Designing a minibinder against a Fusarium dioxygenase

A phenylalanine flanked by two arginines sat in a loop at the binding site, putting an oily ring between two positive charges. It belonged to the target, an Fe2OG dioxygenase domain-containing protein from the Fusarium oxysporum species complex.

Target sequence: MFFIHHPLSDVLSDKTARGHNAHTDVGSFTLLFTEQPGLQVMSPTINKWEYVAAKPGHAIINVADTLRFISKRRFRSAMHRVLPPGGKMVEDRYSAAYFLRASDIAVFKGMDGEEVTAEQWFLSKYSSFNKTMEEQRVDSVATGGMDKDLGFQV

Starting minibinder, 65 residues: MKKENNGFEIELKDLTPEELRETVKEILEAFEKNAYQVIINYEYFSESSLKELADALEEVAKEFL

Computed backbone of the complex, before any changes:
Amino acid sequence: MFFIHHPLSDVLSDKTARGHNAHTDVGSFTLLFTEQPGLQVMSPTINKWEYVAAKPGHAIINVADTLRFISKRRFRSAMHRVLPPGGKMVEDRYSAAYFLRASDIAVFKGMDGEEVTAEQWFLSKYSSFNKTMEEQRVDSVATGGMDKDLGFQV
Amino acid sequence: MKKENNGFEIELKDLTPEELRETVKEILEAFEKNAYQVIINYEYFSESSLKELADALEEVAKEFL
């Protein structure tokens, strides 16, 4: 289990802040534990960001990229972001995540239809999270291509 | 299973292993049918119960591949 700390900052407009931008997770599933507002998930049926009703004693299950690819896109990756209501983070934010991952040697057709291993996809995704928002938007790796599949700009 | 504004809410308390597997199957069927999130009411997770849920998710997901 990982504990994720989002420090209080006026830098929500900071283009280099990781974890705030729209993205999908890399693995098969994520179990997300959060009790503070601000998490949004993209609804694939109406193409709109919707706030998640984060409640104590509740967890959120997100499908992630590797399951989407291994399932031949039967499942959608959950595109999600953090946008505090009112546009400002007024206190430190905490969450915990439990990431489920496929075997490193699992092979599937990735975002562009090329065969990749789960390890190769993980490394591509990790590298993308270090890029600027503009670079992420151009290559769509941070969202696993879900932004283009939905016809949506992040 | 209860509907919420953003998805499904599912109770995971006091489940037998068979009930957990069936619940996980319902979760995956919902994701396949355009659910975009599933919210689970857990009250308490131990490390072992988190692992049981994770294993059930992965095992049942293979039935959809």

Every structure and effect described here was computed, not measured.

In the starting model, the binder's second strand paired with the target strand carrying Ala59 and Ile61. The binder's first helix met the loop phenylalanine, target Phe75, while its second helix lay across target Phe29, Leu31 and Leu100. Each trial mutated the running best, initially this design, and only predicted improvements were carried forward.

Trial 1, L57Q/F64R, changed the second helix, where Leu57 touched target Phe29 and Leu100, and Phe64 met target Arg74 and Phe75. With these mutations, contact was predicted to weaken greatly. No reliable pose emerged, so the loss of hydrophobic packing was only a plausible cause.

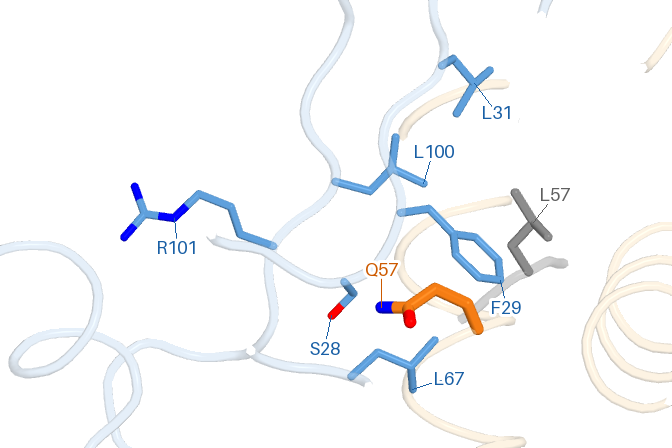
L57Q near target Phe29, Leu31 and Leu100, with the old side chain gray, the new one orange and target residues blue. Each close-up shows one of several predicted models, with close polar atoms joined by dashes; the text counts only contacts that most of the models share.

Trial 2, N6S/N34Q, altered two loop residues: Asn6 grazed target Glu50, and Asn34 rested on target Thr45. Predicted binding stayed level with the running best. Both replacements only brushed the target, suggesting that these polar swaps had little to disturb.

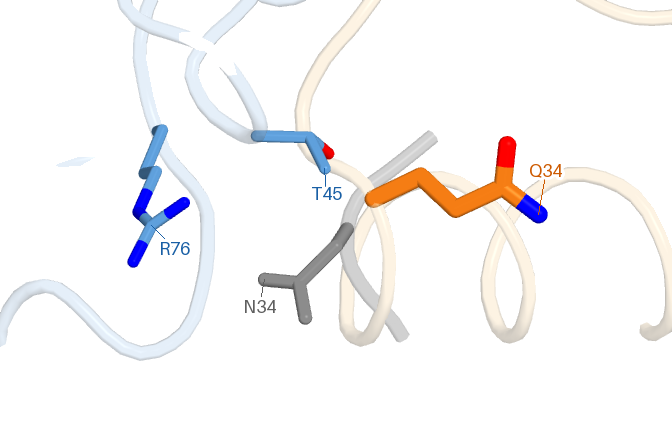
N34Q beside target Thr45 and Arg76.

Trial 3, L28I/S49Q, changed first-helix Leu28, which lay against target Phe29 and Phe75, and second-helix Ser49, which had no lasting contact. The modeled complex was stabilized, and this became the running best. Ile28 kept both partners and Gln49 stayed free, while binder Phe31 gained target Phe29 and binder Phe64 gained target Leu67 and Ile70. The helices may have seated better, though neither mutation was tested alone.

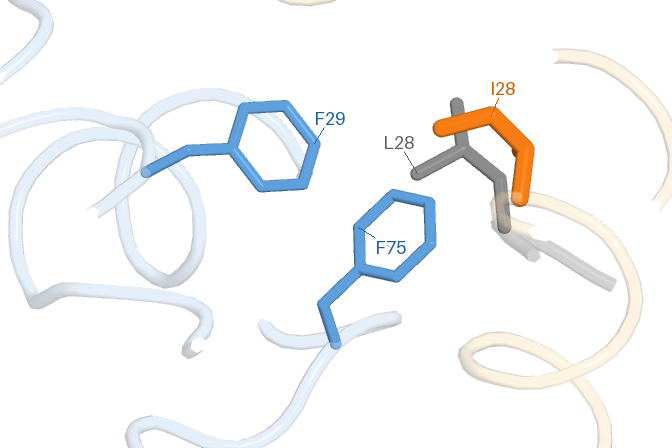
L28I with target Phe29 and Phe75.

Trial 4, E9D/V38W, involved both strands. Glu9 formed a salt bridge with target Lys55 and a hydrogen bond with target His58, while Val38 paired its backbone with target Ile61. The variant was expected to bind far less avidly than the running best. It could not be placed confidently; perhaps tryptophan crowded the paired strands, or the shorter aspartate lacked reach.

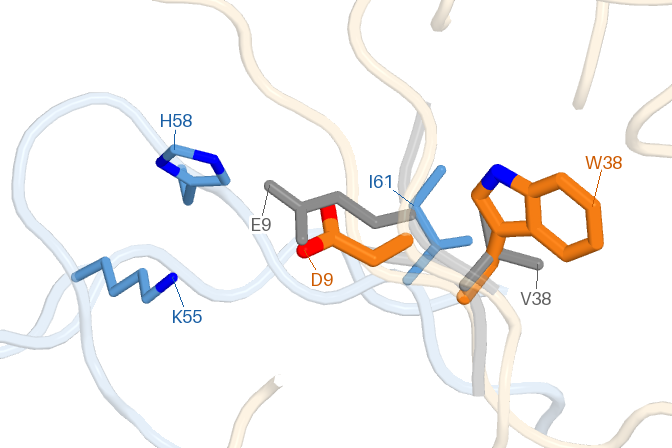
V38W and E9D with target Lys55, His58 and Ile61.

Trial 5, E32I/A61F, replaced first-helix Glu32, salt-bridged to target Arg74, and second-helix Ala61, which skimmed target Phe29, Leu67 and Ile70. Much weaker binding was computed. Phe61 reached target Leu67, Ile70 and Phe75, but Ile32 could not form the bridge. Lost charge pairing or added bulk probably outweighed the new packing.

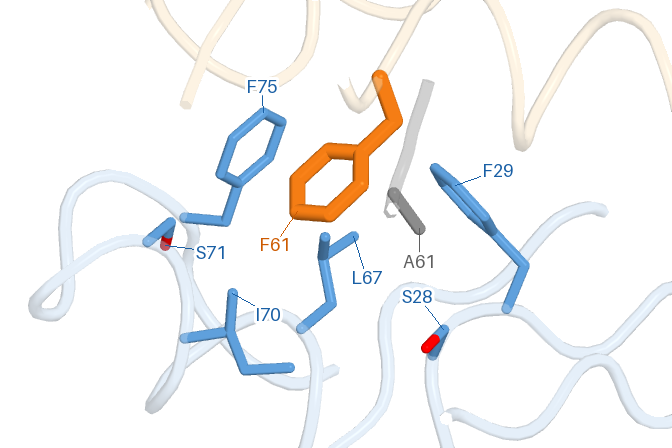
A61F among target Phe29, Leu67, Ile70 and Phe75.

Trial 6 was I40E/L57F. Second-strand Ile40 shared a backbone hydrogen bond with target Ala59 and packed against target Ile61; binder Leu57 touched target Phe29 and Ile61. Contact was predicted to weaken. Phe57 kept its partners, but Glu40 lost the backbone bond and met target His58 in a shifted pose. A charge likely suited this hydrophobic stretch poorly.

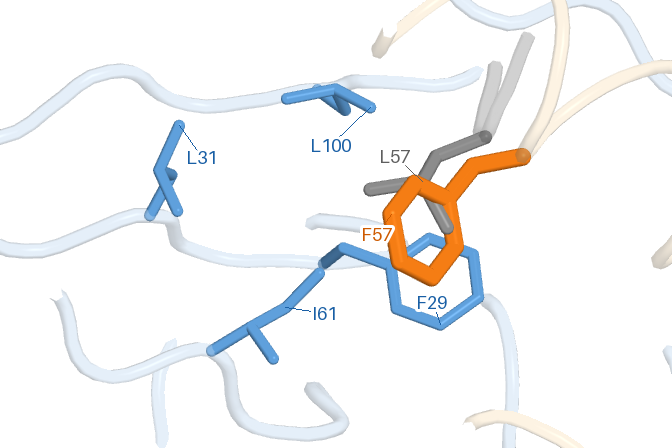
L57F near target Phe29, Leu31 and Ile61.

Trial 7, L50Y/A54N, changed second-helix residues resting on target Phe33 and Leu100, respectively. Predicted binding fell far below the running best. Tyr50 added target Leu31, while Asn54 traded target Leu100 for Tyr98. The larger, more polar side chains may have fitted this oily surface badly.

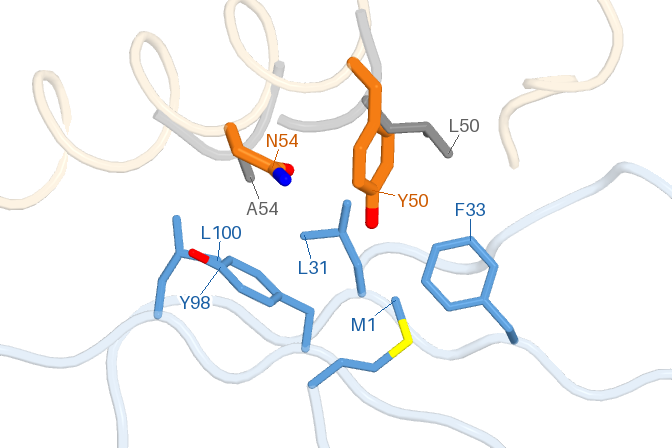
A54N and L50Y with target Leu31, Phe33, Tyr98 and Leu100.

Trial 8, N34V/F64N, replaced Asn34, now hydrogen-bonded to target Arg76, and Phe64, nestled among target Leu67, Ile70, Ser71 and Phe75. The modeled complex was strongly destabilized. Val34 hardly reached Arg76, and Asn64 made only a backbone hydrogen bond to target Arg74. Losing the ring's packing seemed the likelier cause.

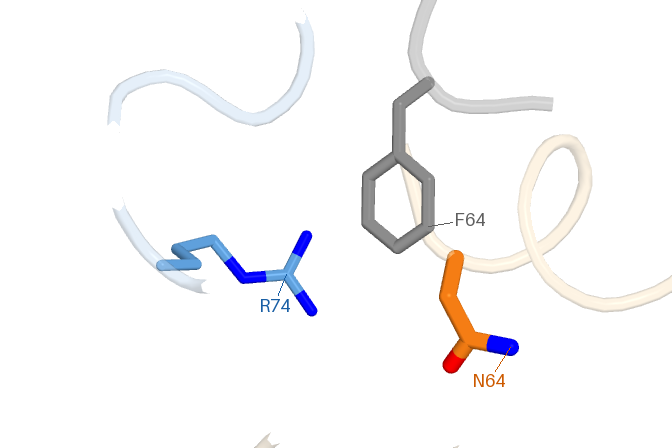
F64N near target Arg74, with the old binder laid onto the new pose.

Trial 9 was Y36I/E58Q. Loop residue Tyr36 touched target Val41, Ser43 and Pro44 and hydrogen-bonded to target Glu50; second-helix Glu58 grazed target Leu100 and Arg101. The variant was expected to bind more avidly and became the running best. Ile36 packed against target Pro44 and Ala78, while Gln58 lay on Leu100 and hydrogen-bonded to target Ser28 and the Arg101 backbone. An amide can donate hydrogen bonds that a carboxylate cannot, which may have helped, as may the more compact isoleucine.

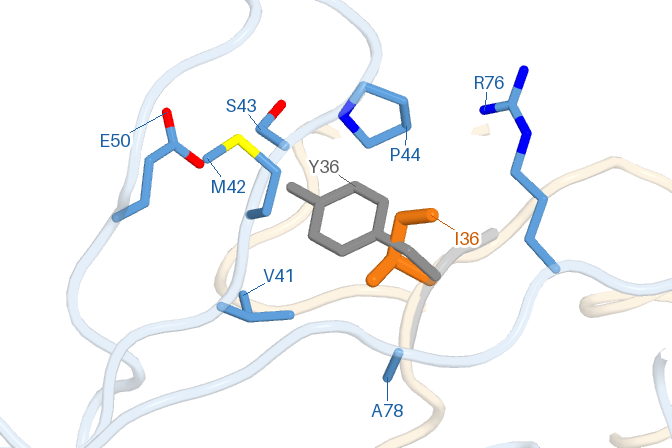
Y36I among target Val41, Pro44, Glu50 and Ala78.

Trial 10, N34A/F64H, changed Asn34, by now only brushing target Arg76, and Phe64, still against target Leu67, Ile70, Ser71 and Phe75. Weaker binding was computed. Ala34 and His64 made only backbone hydrogen bonds, to target Arg76 and Arg74, respectively. Histidine's polar ring apparently could not stand in for phenylalanine.

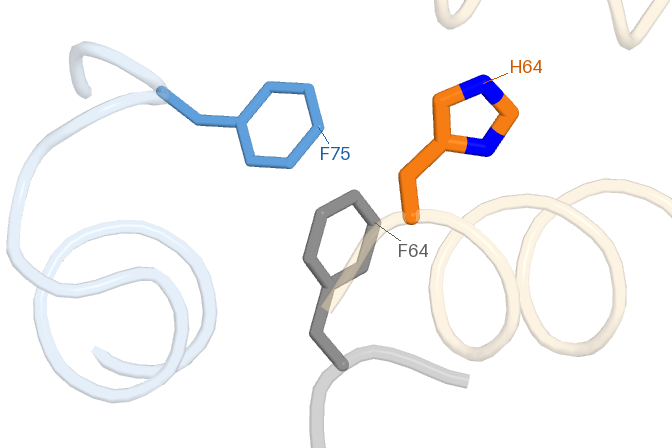
F64H near target Phe75, with the old binder superposed on the new pose.

Trial 11, N6F/I28Y, replaced Asn6, which lacked a steady partner, and Ile28, which touched target Phe29. Contact was predicted to persist essentially unchanged. Phe6 reached target Glu50, and Tyr28 touched target Phe29 and Phe75. Both positions seemed to have room for a ring, but the extra contacts brought no evident benefit.

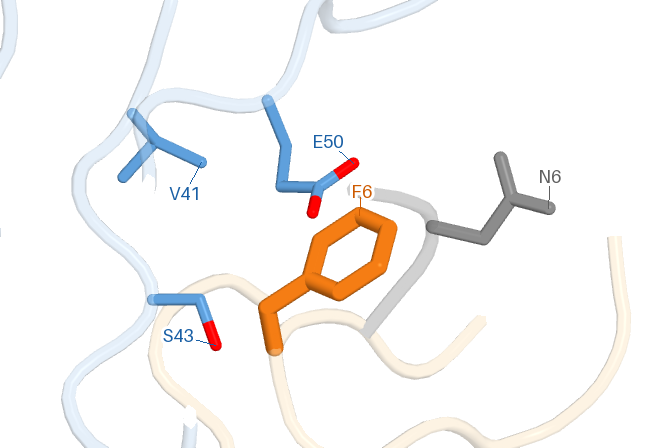
N6F near target Val41, Ser43 and Glu50, with the old binder overlaid.

Trial 12, L57V/L65R, changed Leu57, on target Phe29, and terminal Leu65, on target Ile70 and Ala106. Predicted binding dropped sharply. Val57 touched target Phe29 and Leu67, while Arg65 merely skimmed target Lys72. Trading hydrophobic packing for a positive charge near lysine probably hurt, and shortening residue 57 may have too.

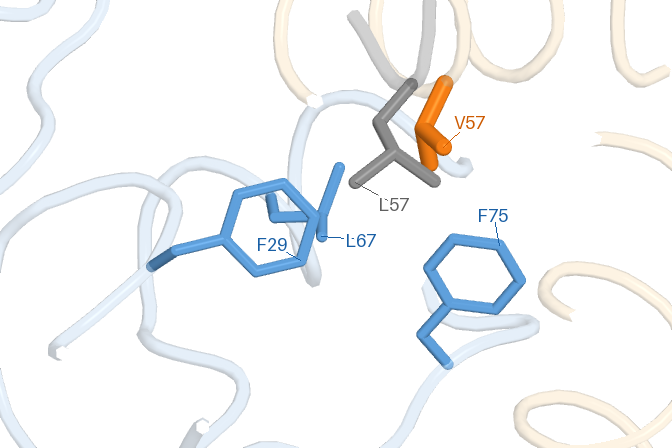
L57V near target Phe29, Leu67 and Phe75, with the old binder overlaid.

Trial 13, I40V/A61V, altered Ile40, against target Ala59 and Ile61, and Ala61, against target Phe29. The modeled complex was destabilized. Val40 kept its backbone bond to Ala59 but stopped packing against it, and Val61 added target Ser28. Valine may have been too small at the first position, too large at the second, or both.

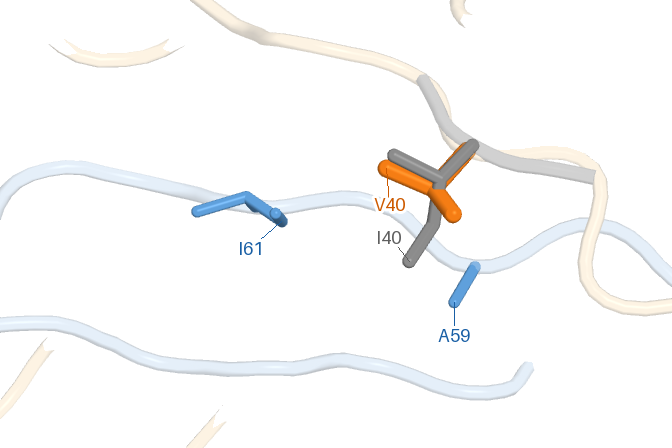
I40V with target Ala59 and Ile61.

Trial 14, I40L/L57I, exchanged isomers at Ile40, over target Ala59 and Ile61, and Leu57, over target Phe29. The variant was expected to bind far less avidly. Leu40 kept the backbone bond but lost its packing against Ala59, while Ile57 added target Leu100. These modest changes hardly explained so large a drop, though isoleucine generally prefers strands and leucine helices.

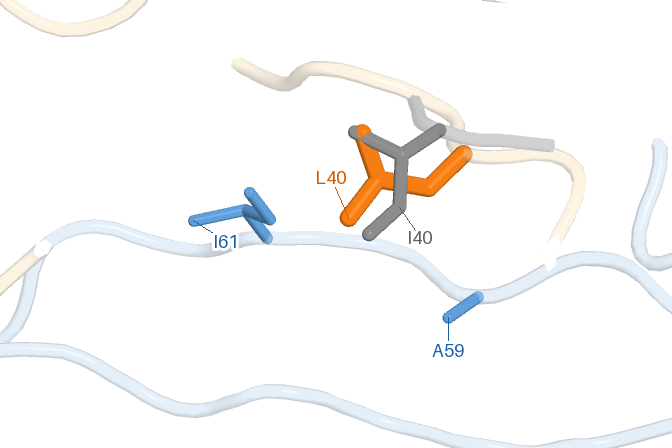
I40L with target Ala59 and Ile61.

Trial 15, N5D/G7R, changed loop residue Asn5, which grazed target Glu50, and first-strand Gly7, which had no regular partner. Tighter binding was computed, making this the running best. Asp5 held no steady contact, and Arg7 only brushed target Tyr51, Val52 and Ala53. The benefit may have been indirect, since binder Asn6 gained target Pro44, and binder Glu11 gained a salt bridge to target Lys55 and a hydrogen bond to target His58.

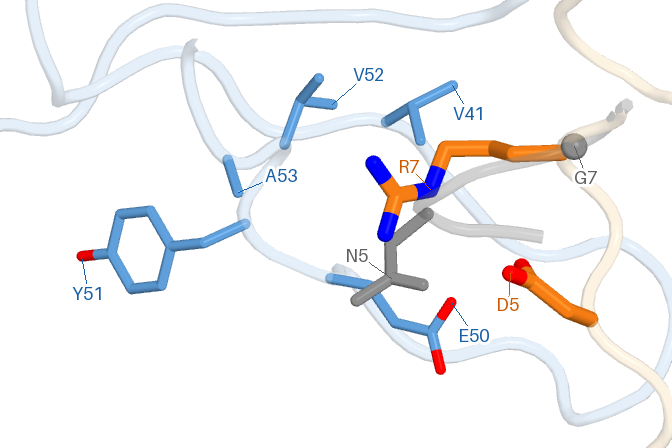
G7R and N5D near target Glu50, Tyr51, Val52 and Ala53.

Trial 16, E32P/Y42F, replaced Glu32, bridged to target Arg74, and loop residue Tyr42, packed against target Phe33, Gly57, His58 and Ala59. Contact was predicted to weaken. Pro32 lost the bridge, and Phe42 retained only a backbone bond to Gly57. Either loss could have mattered, and proline may also have strained the helix.

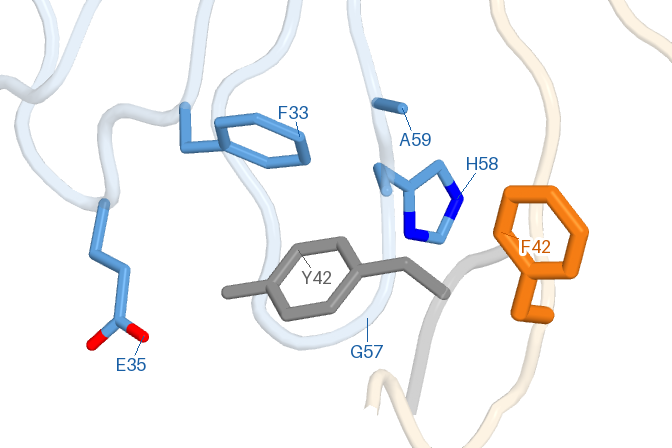
Y42F with target Phe33, Gly57, His58 and Ala59.

Trial 17 was E32D/Q37L. Glu32 engaged target Arg74 and Phe75, while second-strand Gln37 touched target Val41 and Ile60 and hydrogen-bonded to target Asn62. Predicted binding was flat against the running best. Asp32 preserved the salt bridge, suggesting that charge mattered more than length. Leu37 exchanged the hydrogen bond for contact with target Val52, apparently an even trade.

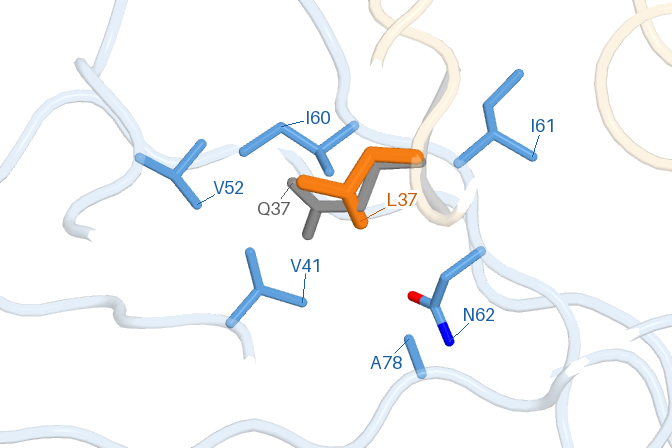
Q37L among target Val41, Val52, Ile60 and Asn62.

Trial 18, I40Q/L65A, replaced Ile40, bonded to target Ala59 and resting on target Ile61, and Leu65, on target Ile70. The modeled complex was greatly destabilized. Ala65 scarcely reached Ile70, and Gln40 moved to target His58 as binder Ile39 took over the Ala59 bond. As with glutamate, a polar residue at position 40 seemed to push the strand out of register.

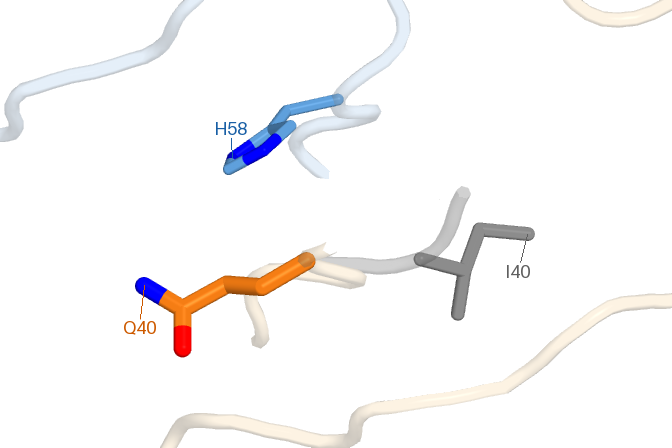
I40Q near target His58, with the old binder laid onto the new pose.

Trial 19, R7Y/L57Q, changed Arg7, lightly touching target Tyr51 through Ala53, and Leu57, against target Phe29 and Ile61. The variant was expected to bind far less avidly. Tyr7 hydrogen-bonded to target Glu50, and Gln57 to target Ser28 and the Arg101 backbone. However, Gln57 left Ile61, and binder Glu11 lost its bonds to target Lys55 and His58. The new bonds probably could not repay those losses or the cost of burying an amide.

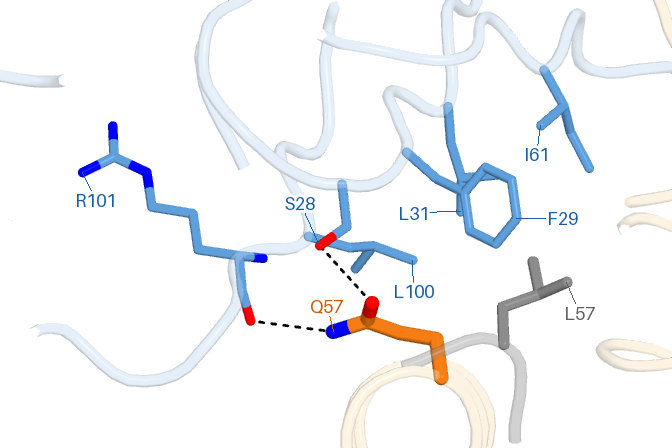
L57Q among target Ser28, Phe29, Ile61 and Arg101.

The overall best design came from trial 15. It carried N5D/G7R/L28I/Y36I/S49Q/E58Q and was predicted to bind far better than the start, with a confidently modeled interface.

Final sequence: MKKEDNRFEIELKDLTPEELRETVKEIIEAFEKNAIQVIINYEYFSESQLKELADALQEVAKEFL

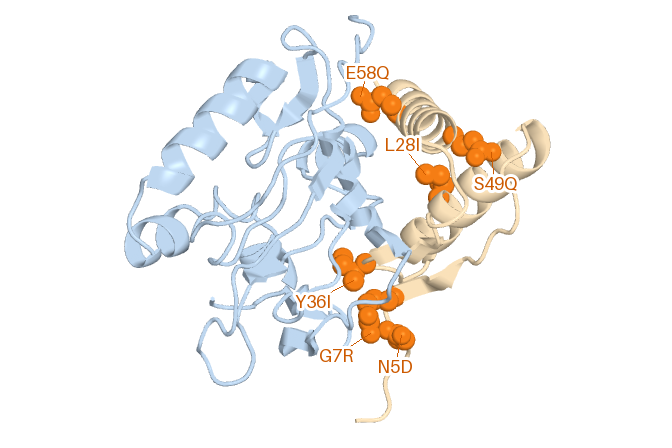
The final complex, with the target pale blue, the binder pale orange and side chains that differ from the start as orange spheres.

The predictions favored a binder whose Val38, Ile40 and Tyr42 paired their backbones with target Ile61, Ala59 and Gly57, supported by closely fitted hydrophobic side chains. Binder Phe31 and Leu57 covered target Phe29 and Ile61, while binder Ile28, Phe64 and Leu65 together covered target Leu67, Ile70 and Phe75. Around this core, they favored an acid at binder position 32 for target Arg74, glutamates at 9 and 11 for target Lys55, and the combination of binder Ile36 on target Pro44 with binder Gln58 bonded to target Ser28. Binder Asp5 and Arg7 were also favored as a pair, despite little direct contact.

Because mutations came in pairs, single-position preferences remained inferences. Still, every variant that replaced binder Ile40, Leu57 or Phe64 was predicted to bind more weakly, even when the swap was conservative. The predictions argued for keeping those side chains and the small alanines at 54 and 61, and for avoiding polar or charged replacements at binder positions 40, 57, 64 and 65.